Redesigning a nanobody against ribonuclease VapC

The target is ribonuclease VapC from a Dehalococcoidia bacterium: MIVVDTNVFVYALVGASELRGNSLSVLHSSEGIVVPGSFRAEFTSALWQYIQRQELTLGQCVNIMRYVNEIIDREVGVGTLWERALQLAVSADHPPYDAIFAALAEREGTRVVTYDQRFRLAFPDLTVSPTEFLAR

The starting nanobody, numbered sequentially along its chain, is: EVQLVESGGGQVETGGSLRLSCQASGSTSGIIAMAWFRQRPGKEREFVATIISTIGLITYGSSVKGRFTISRDNAKSTVYLQMNSLKPEDTAVYYCYALANGRRSWGQGTQVTVSS

The predicted pose of the binder on its target:
Amino acid sequence: MIVVDTNVFVYALVGASELRGNSLSVLHSSEGIVVPGSFRAEFTSALWQYIQRQELTLGQCVNIMRYVNEIIDREVGVGTLWERALQLAVSADHPPYDAIFAALAEREGTRVVTYDQRFRLAFPDLTVSPTEFLAR
Amino acid sequence: EVQLVESGGGQVETGGSLRLSCQASGSTSGIIAMAWFRQRPGKEREFVATIISTIGLITYGSSVKGRFTISRDNAKSTVYLQMNSLKPEDTAVYYCYALANGRRSWGQGTQVTVSS
């Protein structure tokens, strides 16, 4: 199992991106995917921004959402993560939204795959870049 | 439930070509993506290529981009991997993968051996 940050899904599936190939390689890896419930809101917000900019249609986004729903193996409720996430956020002096993903990775004995360098610097033992993940 | 059977593996010289096939059977109407993975000797299983039909997306692992082509027979639940410009590093067991009805399914694998 791996935890996958929202930015990986965005680069894999939404808009043009030079990072698409590596991002899809993460999503289609042999590892199962677990996300916190907060992922749903974050990803929906990203899709809405693309619709607002007229870069994607609602129909295209619904198809993307259905694909995402199929590739996620498990989702963990934020209410089970939020106390530990706050402790991690305080300890690392880092925003709690990312700390929710970190708390999930800690619980699962795994890492968050993320492009966010500040997140990785704050939680080096709980995160990995897509490039480092794929080199394994 | 989806069952996957690979075929087309074998031995080929460096610079040669092979075409792998993967036939899906069972509950194939629920398939949203098909992919190829490989396991090289002493390595973890790694991503090769995928077709995500529901969003019209095709992509490749960096080590095979430009040399391998994934395609699908629209009349059948069959996916192909055309492998060109083969190198000894491409020697591996190649596995077919399908994402269907919220489940990951794997084939038994087919051996590809590229001799120098």

All structures and binding effects described here are computed predictions, not laboratory measurements.

What happens with I55V and Y97G? In the nanobody, CDR2's Ile55 rests against target Asn63 and Ile64, while CDR3's Tyr97 grazes target His28.

Result: Predicted affinity decreases sharply. No reliable pose emerges, so the cause is uncertain, though both substitutions remove packing surface.

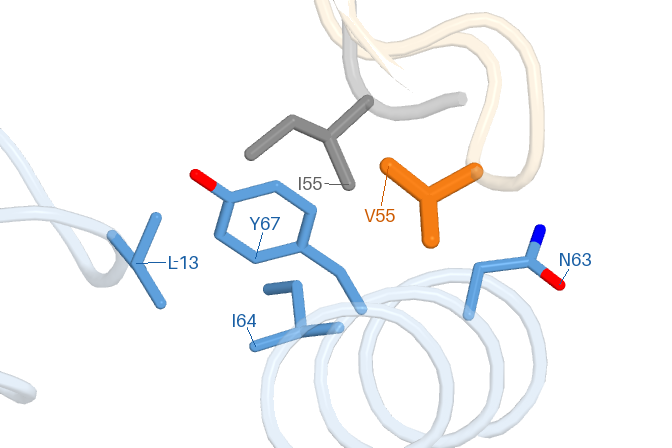
I55V near target Leu13, Asn63, Ile64 and Tyr67, with the old side chain gray, the new orange and the target blue. Each close-up shows one of several predicted models, with close polar atoms joined by dashes; some don't hold up in repeat predictions, and the text doesn't count them.

Can the starting design's leucines give way to L57A and L99Q? Leu57 in CDR2 contacts target Arg20 and Leu24, and Leu99 in CDR3 contacts target Glu70 and Ile71.

Result: Predicted affinity decreases. The complex cannot be placed confidently, leaving lost hydrophobic contact as only a plausible explanation.

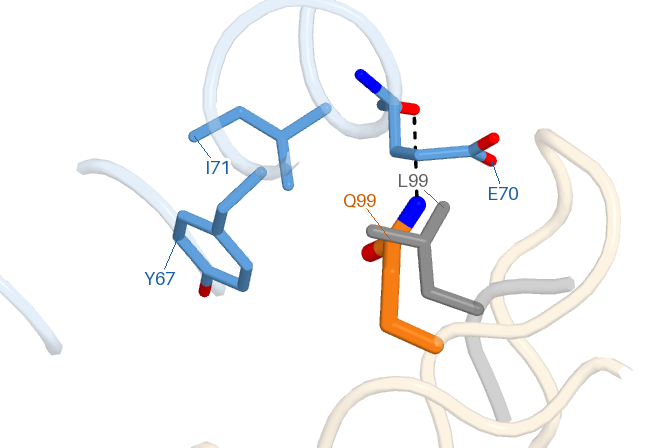
L99Q beside target Tyr67, Glu70 and Ile71.

What about larger side chains, with I55Y and L99Y? Aromatic rings replace the aliphatic groups touching target Asn63, Ile64, Glu70 and Ile71.

Result: There is a large decrease in predicted affinity. The rings may crowd this target helix, but there is no dependable pose to check.

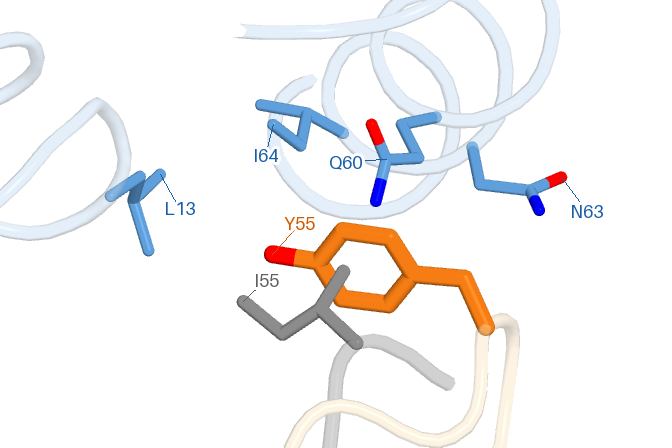
I55Y beside target Leu13, Gln60, Asn63 and Ile64.

How does CDR3 respond to N101V and R104Y? Asn101 brushes target Glu70, while Arg104 forms a salt bridge with target Asp73 and a hydrogen bond to the Ile71 backbone.

Result: Predicted affinity decreases. The pose is unresolved, and although tyrosine cannot form a salt bridge, either substitution could be responsible.

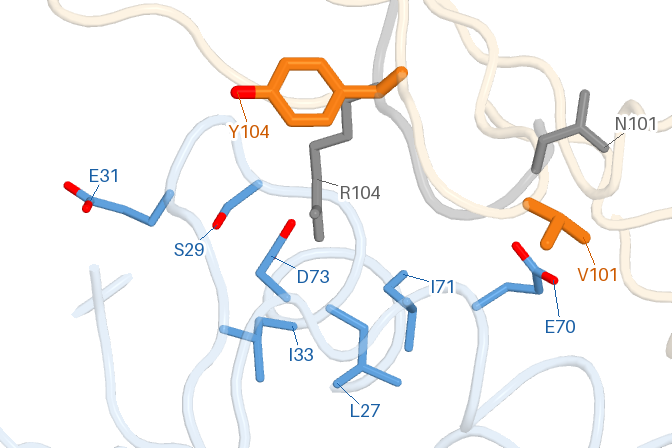
R104Y and N101V overlaid on the parent's pose, near target Glu70, Ile71 and Asp73.

What do L57M and G102A do? Leu57 lies against target Arg20 and Leu24, and the backbone of CDR3's Gly102 hydrogen-bonds to target Glu70.

Result: Predicted affinity is about the same, and the starting design remains the parent. Met57 touches target Leu13 and Arg20, and Ala102 keeps the backbone bond, so comparable contacts seem to replace the old ones.

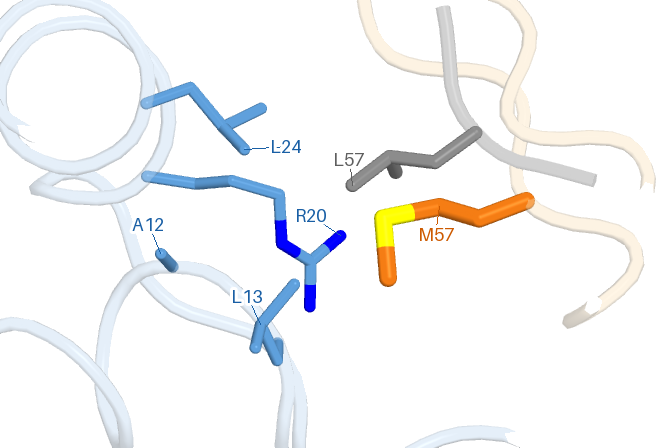
L57M among target Ala12, Leu13, Arg20 and Leu24.

What follows from A33E and L99F? Ala33 in CDR1 has no consistent target contact, while Leu99 meets target Glu70 and Ile71.

Result: Predicted affinity increases greatly, and this design becomes the parent. Glu33 hydrogen-bonds to target His28 and Tyr67 and leans on the latter. Phe99 keeps leucine's partners, while Gly102 loses its backbone bond. Glutamate probably helps by reaching polar groups that alanine cannot, though its effect is not isolated.

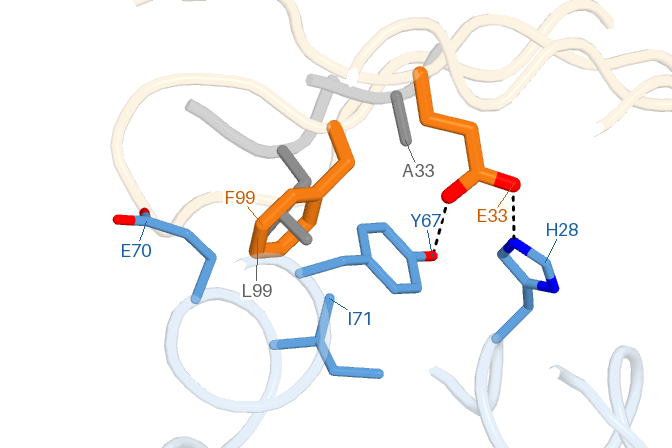
A33E and L99F with target His28, Tyr67, Glu70 and Ile71.

Does trimming CDR2 with L57V and T59S matter? In this parent, Leu57 only skims target Ala12, Leu13 and Arg20, and Thr59 rests on Arg20.

Result: Predicted affinity holds steady, and the parent stays. Both smaller residues contact target Arg20, suggesting that this patch needs little bulk.

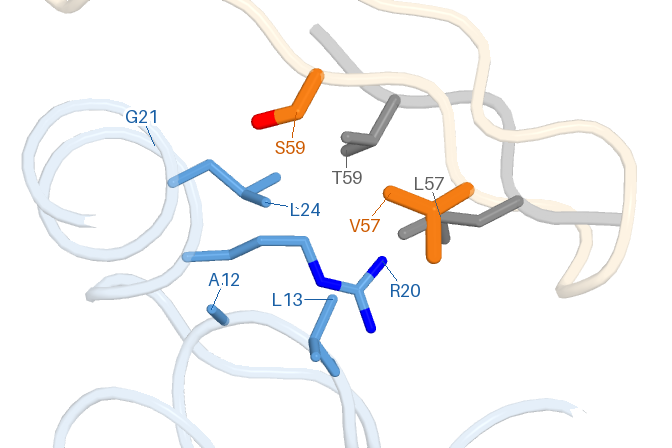
L57V and T59S near target Ala12, Leu13, Arg20 and Leu24.

How do F99Y and G102W fare? Phe99 sits against target Glu70 and Ile71, while Gly102 now lacks a steady partner.

Result: Predicted affinity decreases steeply. Tyr99 keeps those contacts and hydrogen-bonds to the backbone of target Glu70, a residue Trp102 also touches. The contacts do not explain the loss, though burying a hydroxyl or fitting a bulky indole may be costly.

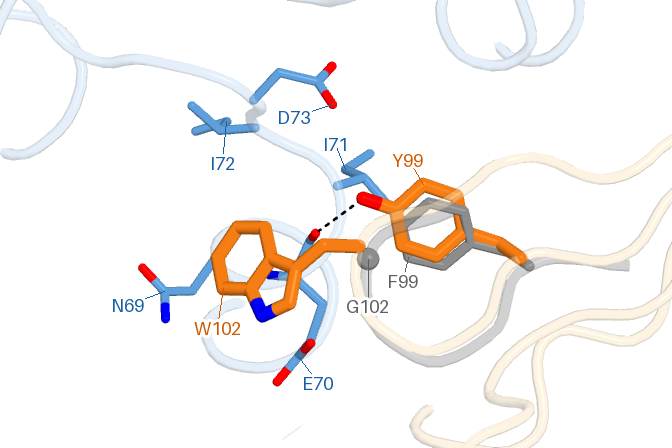
F99Y and G102W along target residues Asn69 to Asp73.

What if I32Y accompanies I55V? Ile32 in CDR1 touches target Tyr67 and Glu70, and Ile55 touches Asn63 and Ile64 on the same target helix.

Result: The design shows a large decrease in predicted affinity. Tyr32 retains the same partners, while Val55 trades target Asn63 for Tyr67. Both designs containing Val55 fare badly, hinting that isoleucine's extra carbon matters, but neither tests it alone.

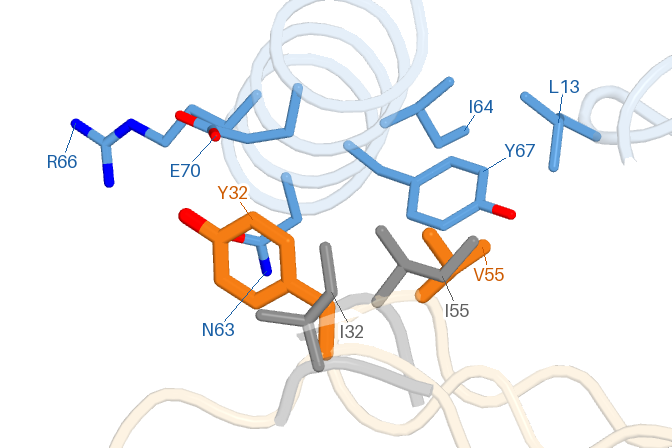
I32Y and I55V with target Asn63, Ile64, Tyr67 and Glu70.

What comes of pairing F99L with G102R? The ring against target Glu70 and Ile71 reverts to leucine, and a glycine without steady contacts becomes arginine.

Result: Predicted affinity increases, making this the parent. Leu99 contacts target Tyr67 and Glu70, while Arg102 lies against Glu70 and restores the backbone hydrogen bond to it. A positive side chain plausibly suits this acidic spot, though the credit may be shared.

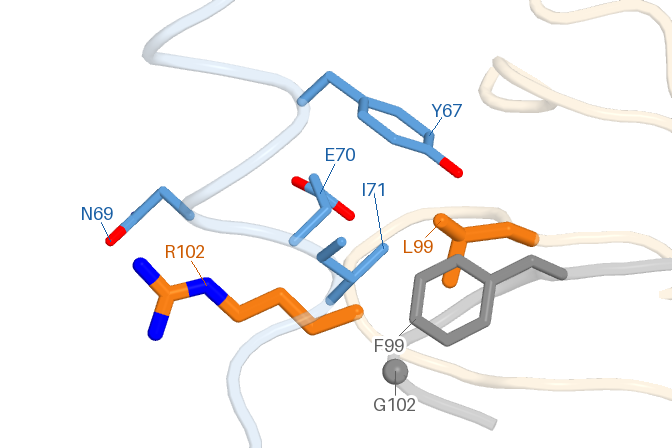
F99L and G102R beside target Tyr67, Asn69, Glu70 and Ile71.

Do L57Q and R104K shift the balance? Leu57 touches target Arg20, and Arg104 engages target Asp73 and the Ile71 backbone.

Result: Predicted affinity is essentially unchanged, so neither is kept. Gln57 still touches Arg20 and adds a hydrogen bond to the target's Ala12 backbone. Lys104 preserves arginine's interactions, probably because it keeps the charge.

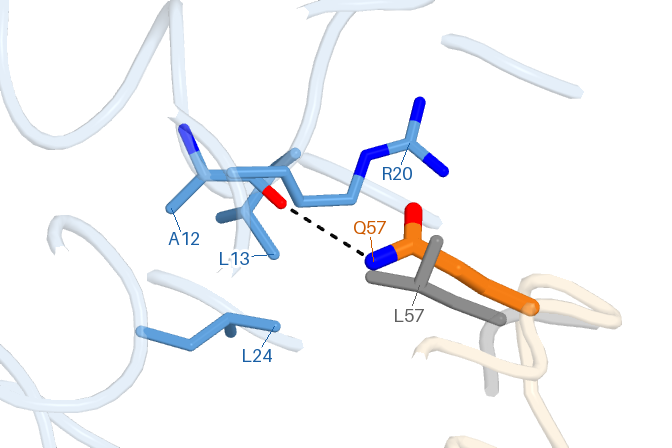
L57Q among target Ala12, Leu13, Arg20 and Leu24.

What is the effect of T54I and Y97D? Thr54 in CDR2 lightly touches target Asn63, as Tyr97 does target His28.

Result: Predicted affinity stays about level, and the parent is retained. Ile54 meets target Asn63 and Tyr67, and its backbone hydrogen-bonds to Asn63. Asp97 has no steady partner, and Arg104 loses its bonds to target Ile71 and Asp73, so gains and losses may cancel.

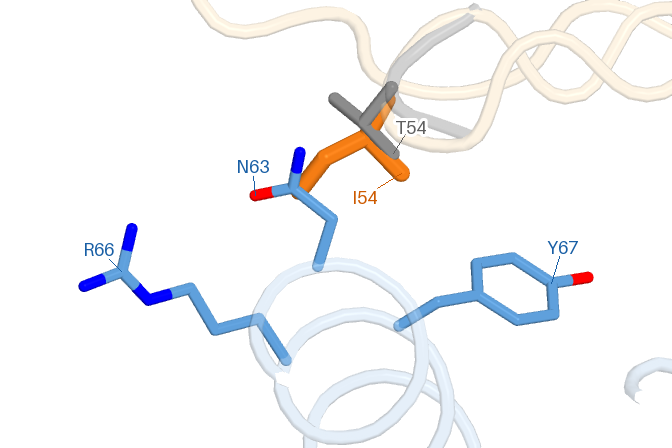
T54I beside target Asn63, Arg66 and Tyr67.

How about T54V with L99Y? Thr54 grazes target Asn63, while Leu99 lies against target Tyr67 and Glu70.

Result: Predicted affinity decreases greatly. Val54 reaches target Tyr67, whereas Tyr99 leaves it and hydrogen-bonds to the Glu70 backbone. Arg102 swaps its backbone bond to Glu70 for a salt bridge, and framework Glu44 loses a salt bridge to target Arg136. Tyr99 is the likelier cause, having now accompanied large losses in three different pairings.

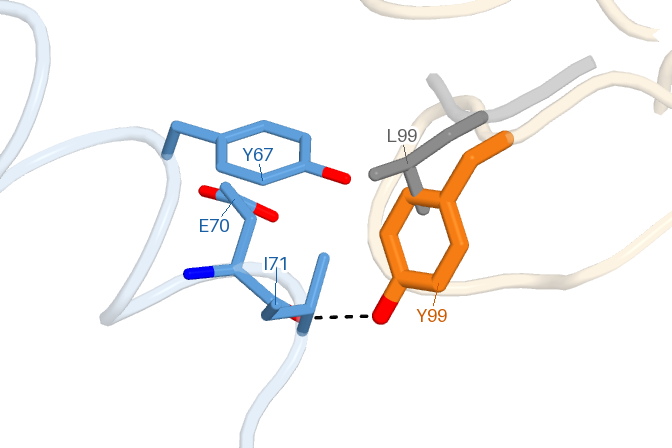
L99Y beside target Tyr67, Glu70 and Ile71.

Where do T54L and L57Q lead? Thr54 makes only glancing contact with target Asn63, and Leu57 rests on target Arg20.

Result: Predicted affinity increases, and both substitutions enter the parent. Leu54 spreads across target Asn63, Arg66 and Tyr67, with its backbone hydrogen-bonded to Asn63. Gln57 again bonds to the target's Ala12 backbone. Since the earlier Gln57 design was neutral, leucine's broader packing may matter more.

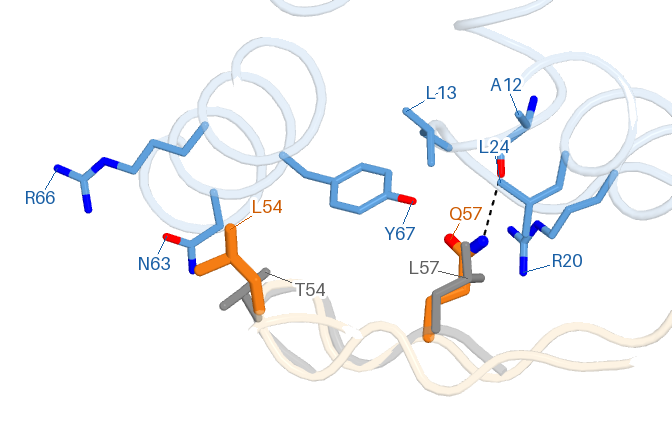
T54L and L57Q with target Ala12, Arg20, Asn63, Arg66 and Tyr67.

What do Y97V and A100V change in CDR3? Tyr97 now leans on target His28, and Ala100 brushes target Glu70.

Result: Predicted affinity hardly moves, and the parent stands. Val97 has no steady contact, Val100 remains peripheral, and Arg104 loses its bonds to the target. Framework Phe47 picks up target His28, perhaps compensating.

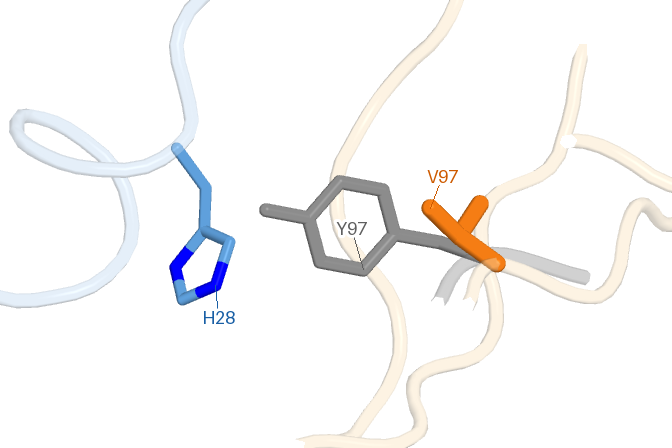
Y97V beside target His28.

How does the interface take the polar substitutions I32H and L54D? Ile32 contacts target Glu70, while Leu54 covers target Asn63, Arg66 and Tyr67.

Result: Predicted affinity decreases. His32 hydrogen-bonds to target Glu70 and Asp54 to the target's Tyr67 backbone, but packing against Asn63 and Arg66 disappears. The new bonds may not repay the cost of stripping water from polar groups.

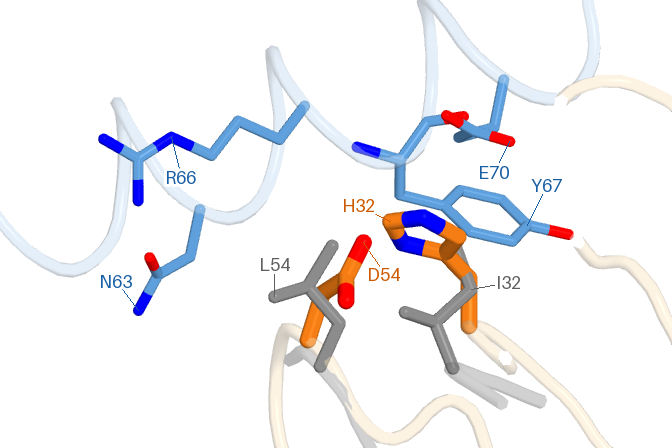
I32H and L54D with target Asn63, Arg66, Tyr67 and Glu70.

What happens under E33A and R104K? Glu33 hydrogen-bonds to target His28 and Tyr67, and Arg104 engages target Ile71 and Asp73.

Result: A large decrease in predicted affinity follows. Ala33 scarcely reaches Tyr67, while Lys104 lacks the Asp73 salt bridge and bonds to the target's Glu31 backbone. R104K was tolerated earlier, so losing glutamate is probably the main cause.

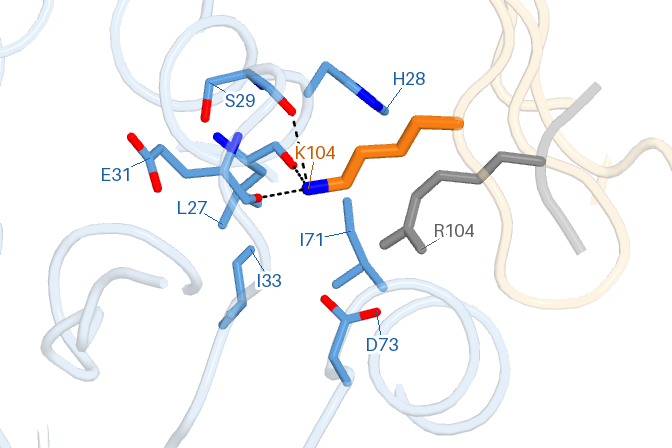
R104K near target His28, Glu31, Ile71 and Asp73.

Can other polar residues serve, as in E33N and Q57H? Glu33 links target His28 and Tyr67, while Gln57 contacts target Arg20 and the Ala12 backbone.

Result: Predicted affinity decreases sharply. Asn33 keeps the hydrogen bond to His28 but loses that to Tyr67, and His57 exchanges glutamine's partners for target Leu13. Asparagine may be too short, and it lacks the charge, though His57 could contribute.

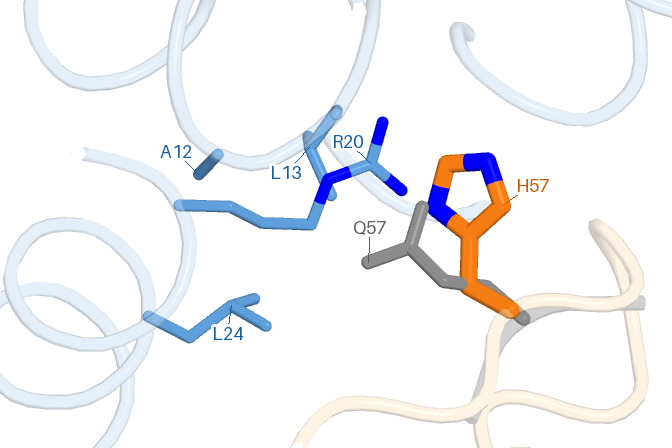
Q57H among target Ala12, Leu13, Arg20 and Leu24.

The best design carries A33E, T54L, L57Q and G102R, with predicted affinity far above that of the start: EVQLVESGGGQVETGGSLRLSCQASGSTSGIIEMAWFRQRPGKEREFVATIISLIGQITYGSSVKGRFTISRDNAKSTVYLQMNSLKPEDTAVYYCYALANRRRSWGQGTQVTVSS

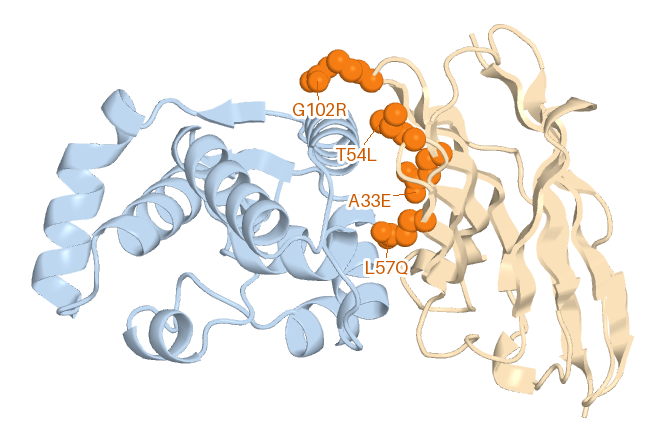
The final complex, with the target pale blue, the nanobody pale orange and the substituted side chains as orange spheres.

The predictions favor a binder that links target His28 to the helix running from Asn63 to Ile71. The clearest preference is for glutamate at nanobody position 33, where it hydrogen-bonds to both His28 and Tyr67. Around it, the nanobody's aliphatic Ile32, Ile52, Leu54, Ile55 and Leu99 cover the helix, while framework Phe37 and Phe47 meet target His28, Leu24 and Ser25.

At the helix's acidic end, the predictions favor nanobody Arg102, which contacts target Glu70 and hydrogen-bonds to the Asn69 and Ile72 backbones. Arg104 pairs with target Asp73, although some designs lose that bridge without a predicted penalty. Nanobody positions 57, 59 and 97 tolerate some variety.

The choices to avoid are tyrosine at 99, shorter residues at 33, aspartate at 54 and the tested replacements for Ile32 and Ile55, each an inference from paired substitutions. On this surface, an added hydrogen bond does not by itself ensure higher predicted affinity.